Designing a nanobody against a DUF4398 protein

An arginine sits on one helix of the target, its long side chain ending in a flat, positively charged group that can donate hydrogen bonds. The target is a DUF4398 domain-containing protein from Pseudomonadota, possibly just one domain of it, and the binder is a nanobody with three variable loops, CDR1 to CDR3. All structures and binding outcomes here were predicted, with no affinity measurements behind them.

Target sequence: MKNSPVLMMWLTLLCASVQAADMDAFFANAKNEKGFAASTAAGQVVAGRQRIMAACAEAKTKNPAADCACVERELGQVSDRTFYYESVLAYQAYREKVEALEADDQARYAQLKQQHAQRLSLSRRLETACGKF

Starting nanobody: QVQLQESGGGLVQAGGSLRLSCAASGSTQFIVSMGWYRQAPGKEREFVAGISFRGRTNYADSVKGRFTISRDNDTVYLQMNSLKPEDTAVYYCAARQPLFGLADRLNYYWGQGTQVTVSS

In silico complex, binder last:
Amino acid sequence: MKNSPVLMMWLTLLCASVQAADMDAFFANAKNEKGFAASTAAGQVVAGRQRIMAACAEAKTKNPAADCACVERELGQVSDRTFYYESVLAYQAYREKVEALEADDQARYAQLKQQHAQRLSLSRRLETACGKF
Amino acid sequence: QVQLQESGGGLVQAGGSLRLSCAASGSTQFIVSMGWYRQAPGKEREFVAGISFRGRTNYADSVKGRFTISRDNDTVYLQMNSLKPEDTAVYYCAARQPLFGLADRLNYYWGQGTQVTVSS
């Protein structure tokens, strides 16, 4: 039986836990490779890493238990390709949730929250290894 | 990464109008909202008006009906009508985007501010 585009899209999202294959598919799209190269050349990847460290330093002024040395070490083990990929996904996830909220679509909002929480993400990696900041 | 440049501030009599502008440049493709905040001497910075990437607007109660926020590409405007001496402050443009790699955190970029002075 052929699924509707909407049903197929939901099934694809449920399989999104295969993050390595998703990243390979992401970069197989030439537009995303070009975006990565352009962001790297513009210094945006480096600046993005620096902003995470600045956010941790700011949080540490209110919570001295924040472990920014751990965050820096864990970020250093993340490739620029993975960092860029996670950043684009974070942006897309944010936009999708805002769109659902602005449309007052509570069911879609709850589903998007669950799907995004199930993906392996940089924020979950940092929190698991280093705690919250 | 993102630079914000405000303009349009100045001195105006109570009941008058001003139009503030804020041009965003740099890595603007990830901005999810822009807005205006203000800070009067000795007070904390407070929200004035915001506009999302979809065009949804929000206003502080103290300015509703008098101020209008709008956007044209990467430039936002604040039309301020029926100005009161209480509106005297430095007005800051702000832009928000998700912190790179962290979906649940927002990063703010701030302009240098523009002075608005409303005399009685």

Residues are numbered sequentially along each chain, without an antibody numbering scheme. Each variant was built on the best design so far and compared with it. The starting nanobody could not be placed on the target with confidence.

1. For serine 27 to tyrosine in CDR1, together with alanine 103 to threonine in CDR3, the model expected binding to hold. Both swaps added bulk, one an aromatic ring and the other a branched side chain. The binder's position remained uncertain, so no contact could be assigned to either, and neither was kept.

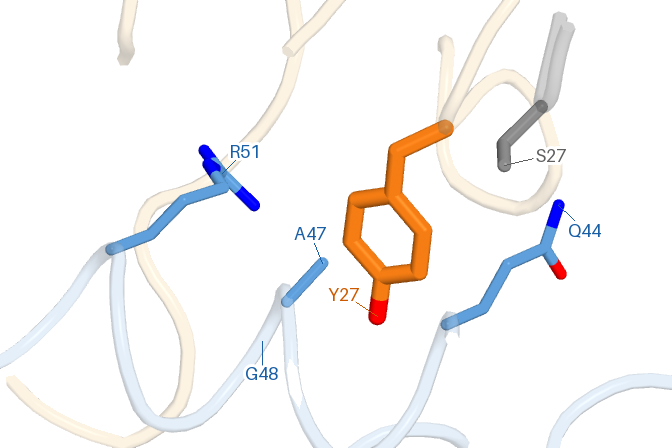
Serine 27 to tyrosine with target Gln44, Ala47, Gly48 and Arg51, showing the old side chain in gray, the new one in orange and target residues in blue. Throughout, dashed lines are the polar contacts of just the one model drawn; some don't hold up in repeat predictions, and the text doesn't count them.

2. Against the target, the variant with asparagine 107 to histidine, in CDR3, was predicted to perform on par with the best design so far. Histidine retained the capacity for hydrogen bonding and added a flat ring. No dependable binding geometry emerged, and the swap was set aside.

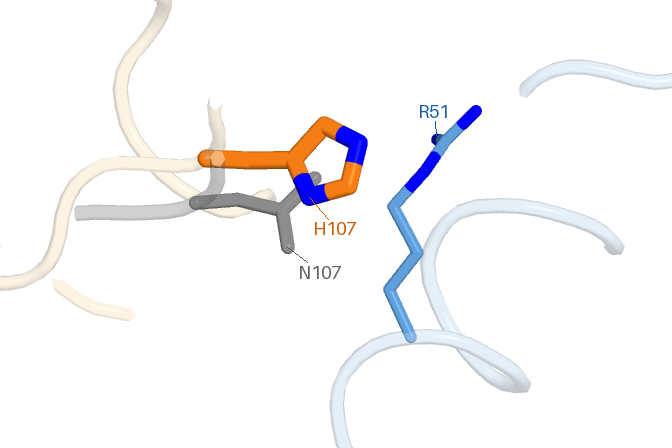
Asparagine 107 to histidine with target Arg51.

3. Carrying glycine 101 to proline and tyrosine 109 to leucine, both in CDR3, the binder was impaired in predicted binding. Proline restricts a backbone that glycine leaves flexible, while leucine lacks tyrosine's ring and hydroxyl. With no reliable model of the complex, this variant alone could not show which mattered. It was dropped.

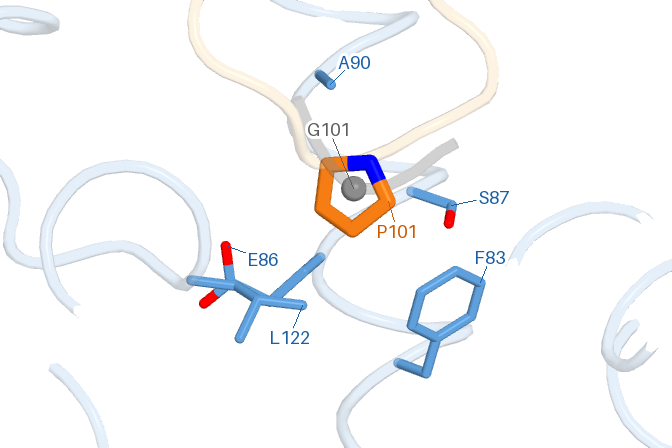
Glycine 101 to proline with target Phe83, Glu86, Ser87, Ala90 and Leu122.

4. When tyrosine 109 to leucine was introduced by itself, modelled binding held steady. This suggested that the previous decline came from the proline, alone or in combination with the leucine. It said little about Tyr109 in a settled interface, since the binder still had none. The starting design stayed in place.

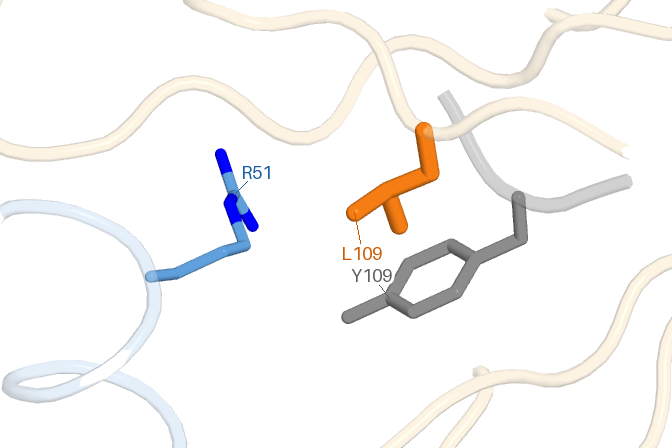
Tyrosine 109 to leucine with target Arg51.

5. In terms of predicted binding, phenylalanine 53 to arginine in CDR2, with arginine 105 to methionine in CDR3, was a step backward. One loop exchanged a hydrophobic side chain for a positive one, and the other did the reverse. There were no trustworthy contacts to explain the loss, and both swaps were discarded.

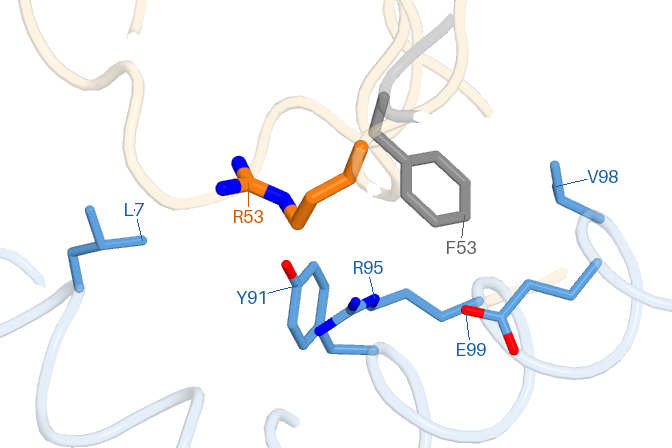
Phenylalanine 53 to arginine with target Tyr91, Arg95, Val98 and Glu99.

6. With glutamine 29 to tyrosine and valine 32 to phenylalanine, the computed grip on the target was looser than before. Both swaps put large rings into CDR1. Aromatic side chains can bury much surface, but they need room to do so. Whether crowding was the trouble could not be read from so uncertain a placement, and the pair was dropped.

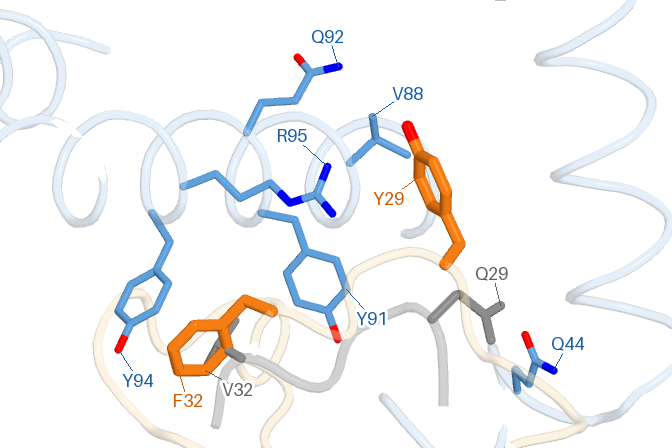
Glutamine 29 to tyrosine and valine 32 to phenylalanine with target Gln44, Val88, Tyr91, Tyr94 and Arg95.

7. For leucine 106 to tyrosine, in CDR3, the model expected binding to fall. As a lone swap, it suggested that this position preferred leucine to a longer, stiffer side chain with a polar tip. No reliable contacts were available to test that reading, and Leu106 stayed.

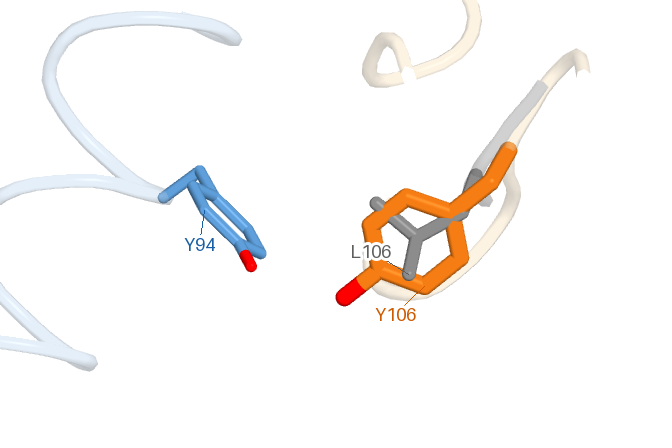
Leucine 106 to tyrosine with target Tyr94.

8. The variant with arginine 54 to glutamate in CDR2 and tyrosine 109 to lysine in CDR3 was predicted to perform worse than the best design so far. It reversed one charge and introduced another. Its position on the target was unresolved, so the cost could not be traced to either swap, and neither was kept.

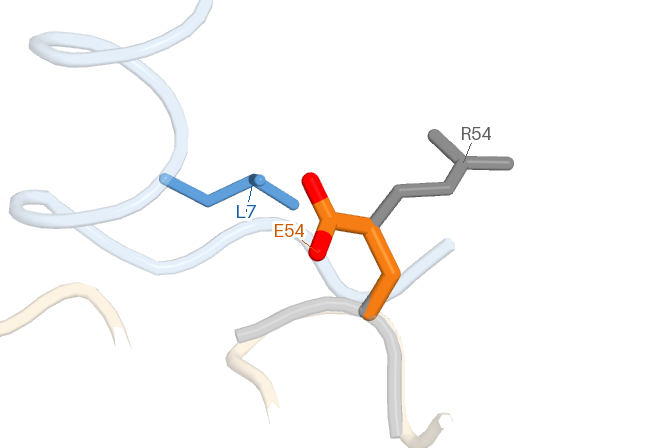
Arginine 54 to glutamate with target Leu7, the old binder overlaid on the new pose.

9. Carrying alanine 103 to isoleucine and arginine 105 to aspartate, the binder was impaired in modelled binding. CDR3 gained hydrophobic bulk and traded a long positive side chain for a short negative one. Both variants that removed Arg105 had now scored poorly, but each had a second swap and neither had a credible pose. This one was discarded too.

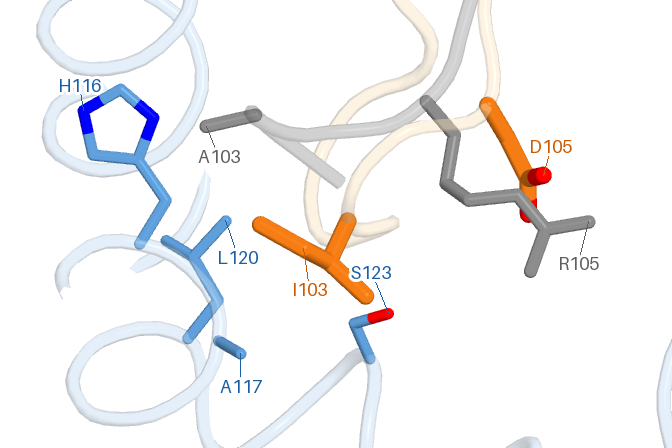
Alanine 103 to isoleucine and arginine 105 to aspartate with target His116, Ala117, Leu120 and Ser123, the old binder overlaid on the new pose.

10. When serine 52 to histidine in CDR2 and leucine 102 to tyrosine in CDR3 were introduced, predicted binding held steady. Each loop received a ring capable of hydrogen bonding, yet the binder found no definite place on the target. Neither swap was carried forward.

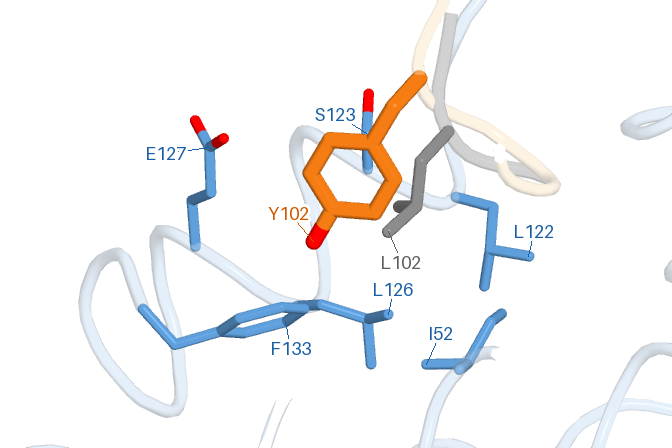
Leucine 102 to tyrosine with target Ile52, Leu122, Ser123, Leu126 and Phe133.

11. Phenylalanine 30 to glutamine, in CDR1, was a step backward in computed binding. A hydrophobic ring gave way to a flexible polar amide, so the ring probably offered something useful, although no firm contacts showed what. Phe30 was retained.

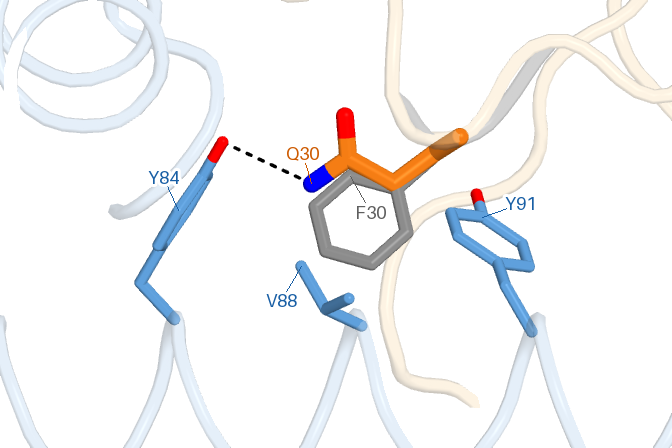
Phenylalanine 30 to glutamine with target Tyr84, Val88 and Tyr91, the old binder overlaid on the new pose.

12. With glutamine 97 to glutamate and asparagine 107 to histidine, both in CDR3, the predicted grip was far tighter than before. For the first time the binder took up a well-defined position. Its Glu97 formed a salt bridge with target Arg51, and its His107 lay against that same arginine.

Glutamate has nearly the shape of glutamine but carries a negative charge, which suits arginine. Since the histidine alone had made little difference in variant 2, the glutamate was probably decisive. It was never tested alone, however, and may have needed the histidine. This variant became the best design so far.

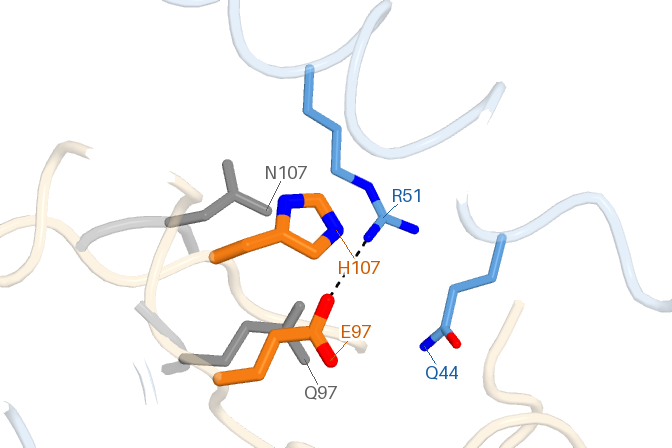
Glutamine 97 to glutamate and asparagine 107 to histidine with target Gln44 and Arg51.

13. For phenylalanine 100 to valine, in CDR3, the model expected binding to rise sharply. The phenylalanine had rested on target Gly48, Phe83 and Ser87. Valine kept Phe83 and Ser87, left Gly48 and reached Glu86. Nearby, binder Pro98 gave up target Tyr91 and gained Ala90, while binder Phe30 lost touch with target Gln44.

These shifts suggested that the ring had been too bulky, and that a compact hydrophobic side chain let the loop settle more comfortably against the helix. Val100 was carried forward.

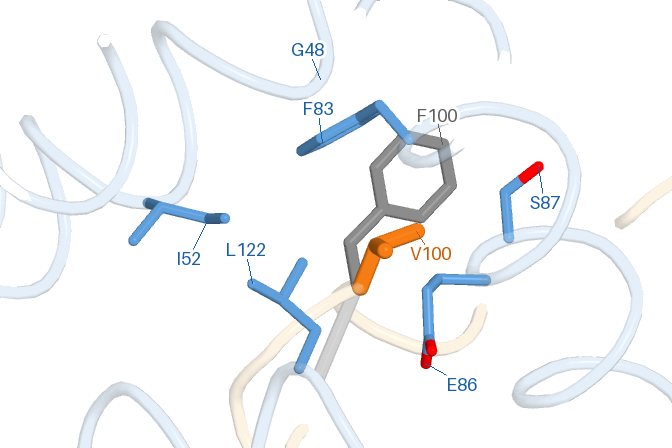
Phenylalanine 100 to valine with target Gly48, Phe83, Glu86 and Ser87.

14. The tyrosine 109 to arginine variant was predicted to perform far worse than the best design so far. Binder Tyr109 had both lain against target Arg51 and hydrogen-bonded to it. After the swap, the complex could no longer be modelled with confidence.

The likely reason was that a well-matched partner for Arg51 had been replaced by a repelling positive charge. Leucine had been tolerated here in variant 4, but it was uncharged, and that binder had no settled interface to lose. Tyr109 stayed.

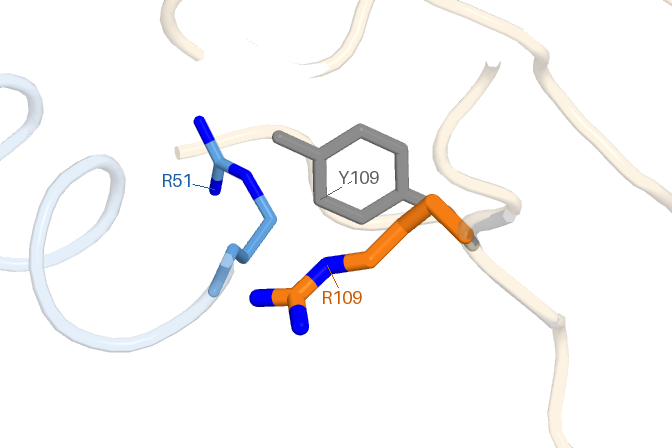
Tyrosine 109 to arginine with target Arg51.

15. Carrying serine 52 to isoleucine and leucine 102 to methionine, the binder was impaired in predicted binding. Binder Ser52 had hydrogen-bonded to target Glu102, which isoleucine could not do, and the new side chain touched target Val98 instead. Binder Met102 still met target Phe133, as the leucine had, but its backbone no longer bonded to target Ser123.

The losses spread further. Binder Arg54 lost its salt bridge to target Glu102, binder Arg105 its hydrogen bond to the backbone of target Phe133, and binder His107 its hydrogen bond to target Arg51. This weakened polar network plausibly explained the decline, though the two swaps could not be separated. Both were dropped.

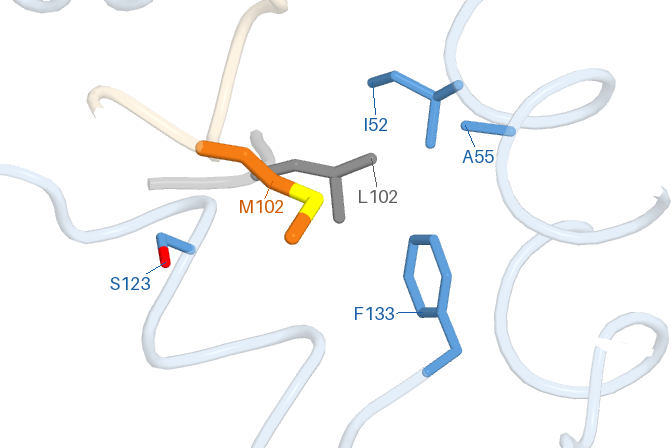
Leucine 102 to methionine with target Ile52, Ala55, Ser123 and Phe133.

16. When phenylalanine 30 to leucine and histidine 107 to aspartate were introduced, modelled binding declined steeply. Binder Phe30 had nestled among target Tyr84, Val88 and Tyr91, while binder His107 had both packed against and hydrogen-bonded to target Arg51. With the swaps, the binder lost its defined position.

Leucine may have filled the aromatic patch poorly, in keeping with the result for glutamine in variant 11. Aspartate might seem a natural partner for arginine, but it lacks histidine's ring, and binder Glu97 already supplied a negative charge there. Either swap could have been responsible, and neither was kept.

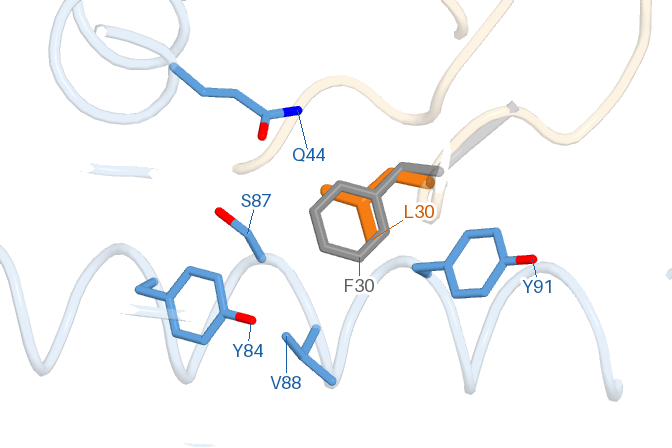
Phenylalanine 30 to leucine with target Gln44, Tyr84, Ser87, Val88 and Tyr91.

17. Serine 27 to aspartate in CDR1, with arginine 56 to serine in CDR2, was neither a gain nor a loss in predicted binding. Binder Ser27 had touched target Gln44, whereas Asp27 moved against target Ser39 and hydrogen-bonded to it. Binder Gln1 gained a backbone-to-backbone hydrogen bond with target Ala42, and binder Gln29 gained packing and a hydrogen bond with target Tyr84.

Meanwhile, Arg56 had lain against target Glu102, which the short serine scarcely reached. Losing a positive side chain beside that glutamate may have cancelled the gains around CDR1. The variant was not adopted.

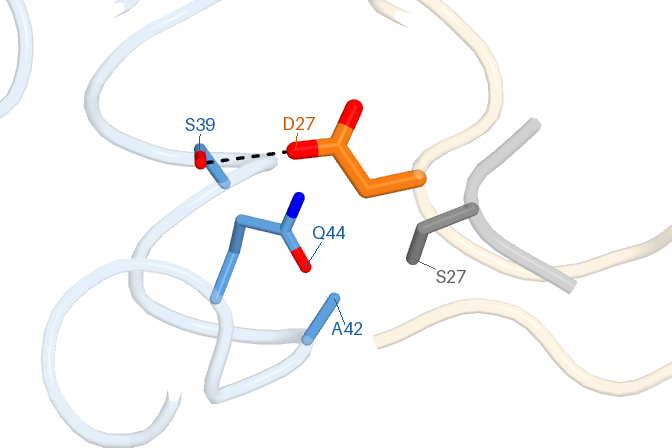
Serine 27 to aspartate with target Ser39, Ala42 and Gln44.

18. With serine 27 to aspartate and serine 52 to asparagine, the computed grip was tighter than before. Asp27 again hydrogen-bonded to target Ser39, a hydroxyl that suits a carboxylate, and this time it also preserved the contact with target Gln44. The new contacts of binder Gln1 and Gln29 reappeared, suggesting that they followed from the aspartate.

Asn52 maintained the hydrogen bond to target Glu102 that serine had made and isoleucine had lost, and binder Arg56 remained in place. The gain could have come from the aspartate, the asparagine or both. The two swaps were kept.

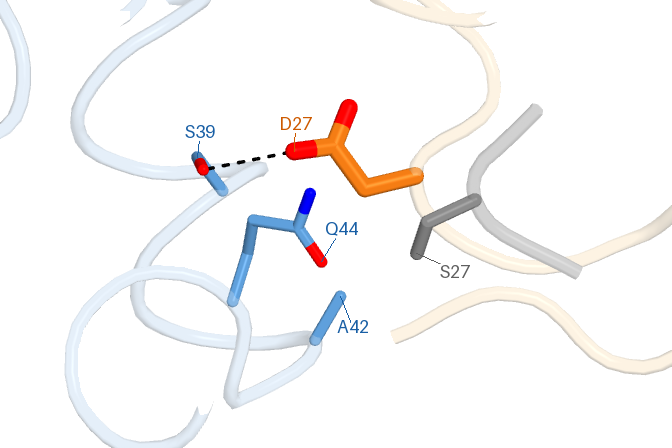
Serine 27 to aspartate with target Ser39, Ala42 and Gln44.

Variant 18 was the best design overall, with a confidently modelled interface and far better predicted binding than the start. It carried serine 27 to aspartate, serine 52 to asparagine, glutamine 97 to glutamate, phenylalanine 100 to valine and asparagine 107 to histidine.

Final nanobody: QVQLQESGGGLVQAGGSLRLSCAASGDTQFIVSMGWYRQAPGKEREFVAGINFRGRTNYADSVKGRFTISRDNDTVYLQMNSLKPEDTAVYYCAAREPLVGLADRLHYYWGQGTQVTVSS

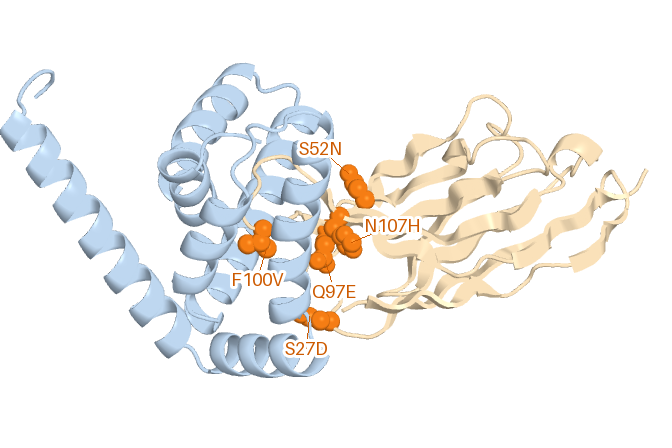
The whole final complex, with the target in pale blue, the binder in pale orange and the side chains that differ from the start as orange spheres.

Above all, the predictions favored surrounding target Arg51 with complementary side chains: a negative charge at binder position 97, and rings able to hydrogen-bond at 107 and 109. Along the target helix running from Phe83 to Tyr94, they favored hydrophobic residues of the proper size, with an aromatic ring at binder position 30, a compact valine at 100 and leucine at 106.

Toward target Glu99 and Glu102, the favored design placed a hydrogen-bond donor at binder position 52 and arginines at 54 and 56. At the edges, binder Asp27 met target Ser39, while binder Leu102 and Arg105 met target Phe133, though none of these residues was tested alone.

The predictions argued against a positive charge at binder position 109, large rings at 100 or 106, and loss of the ring at 30. Less certainly, because these swaps came in pairs, they disfavored proline at 101, aspartate at 107 and a hydrophobic side chain at 52.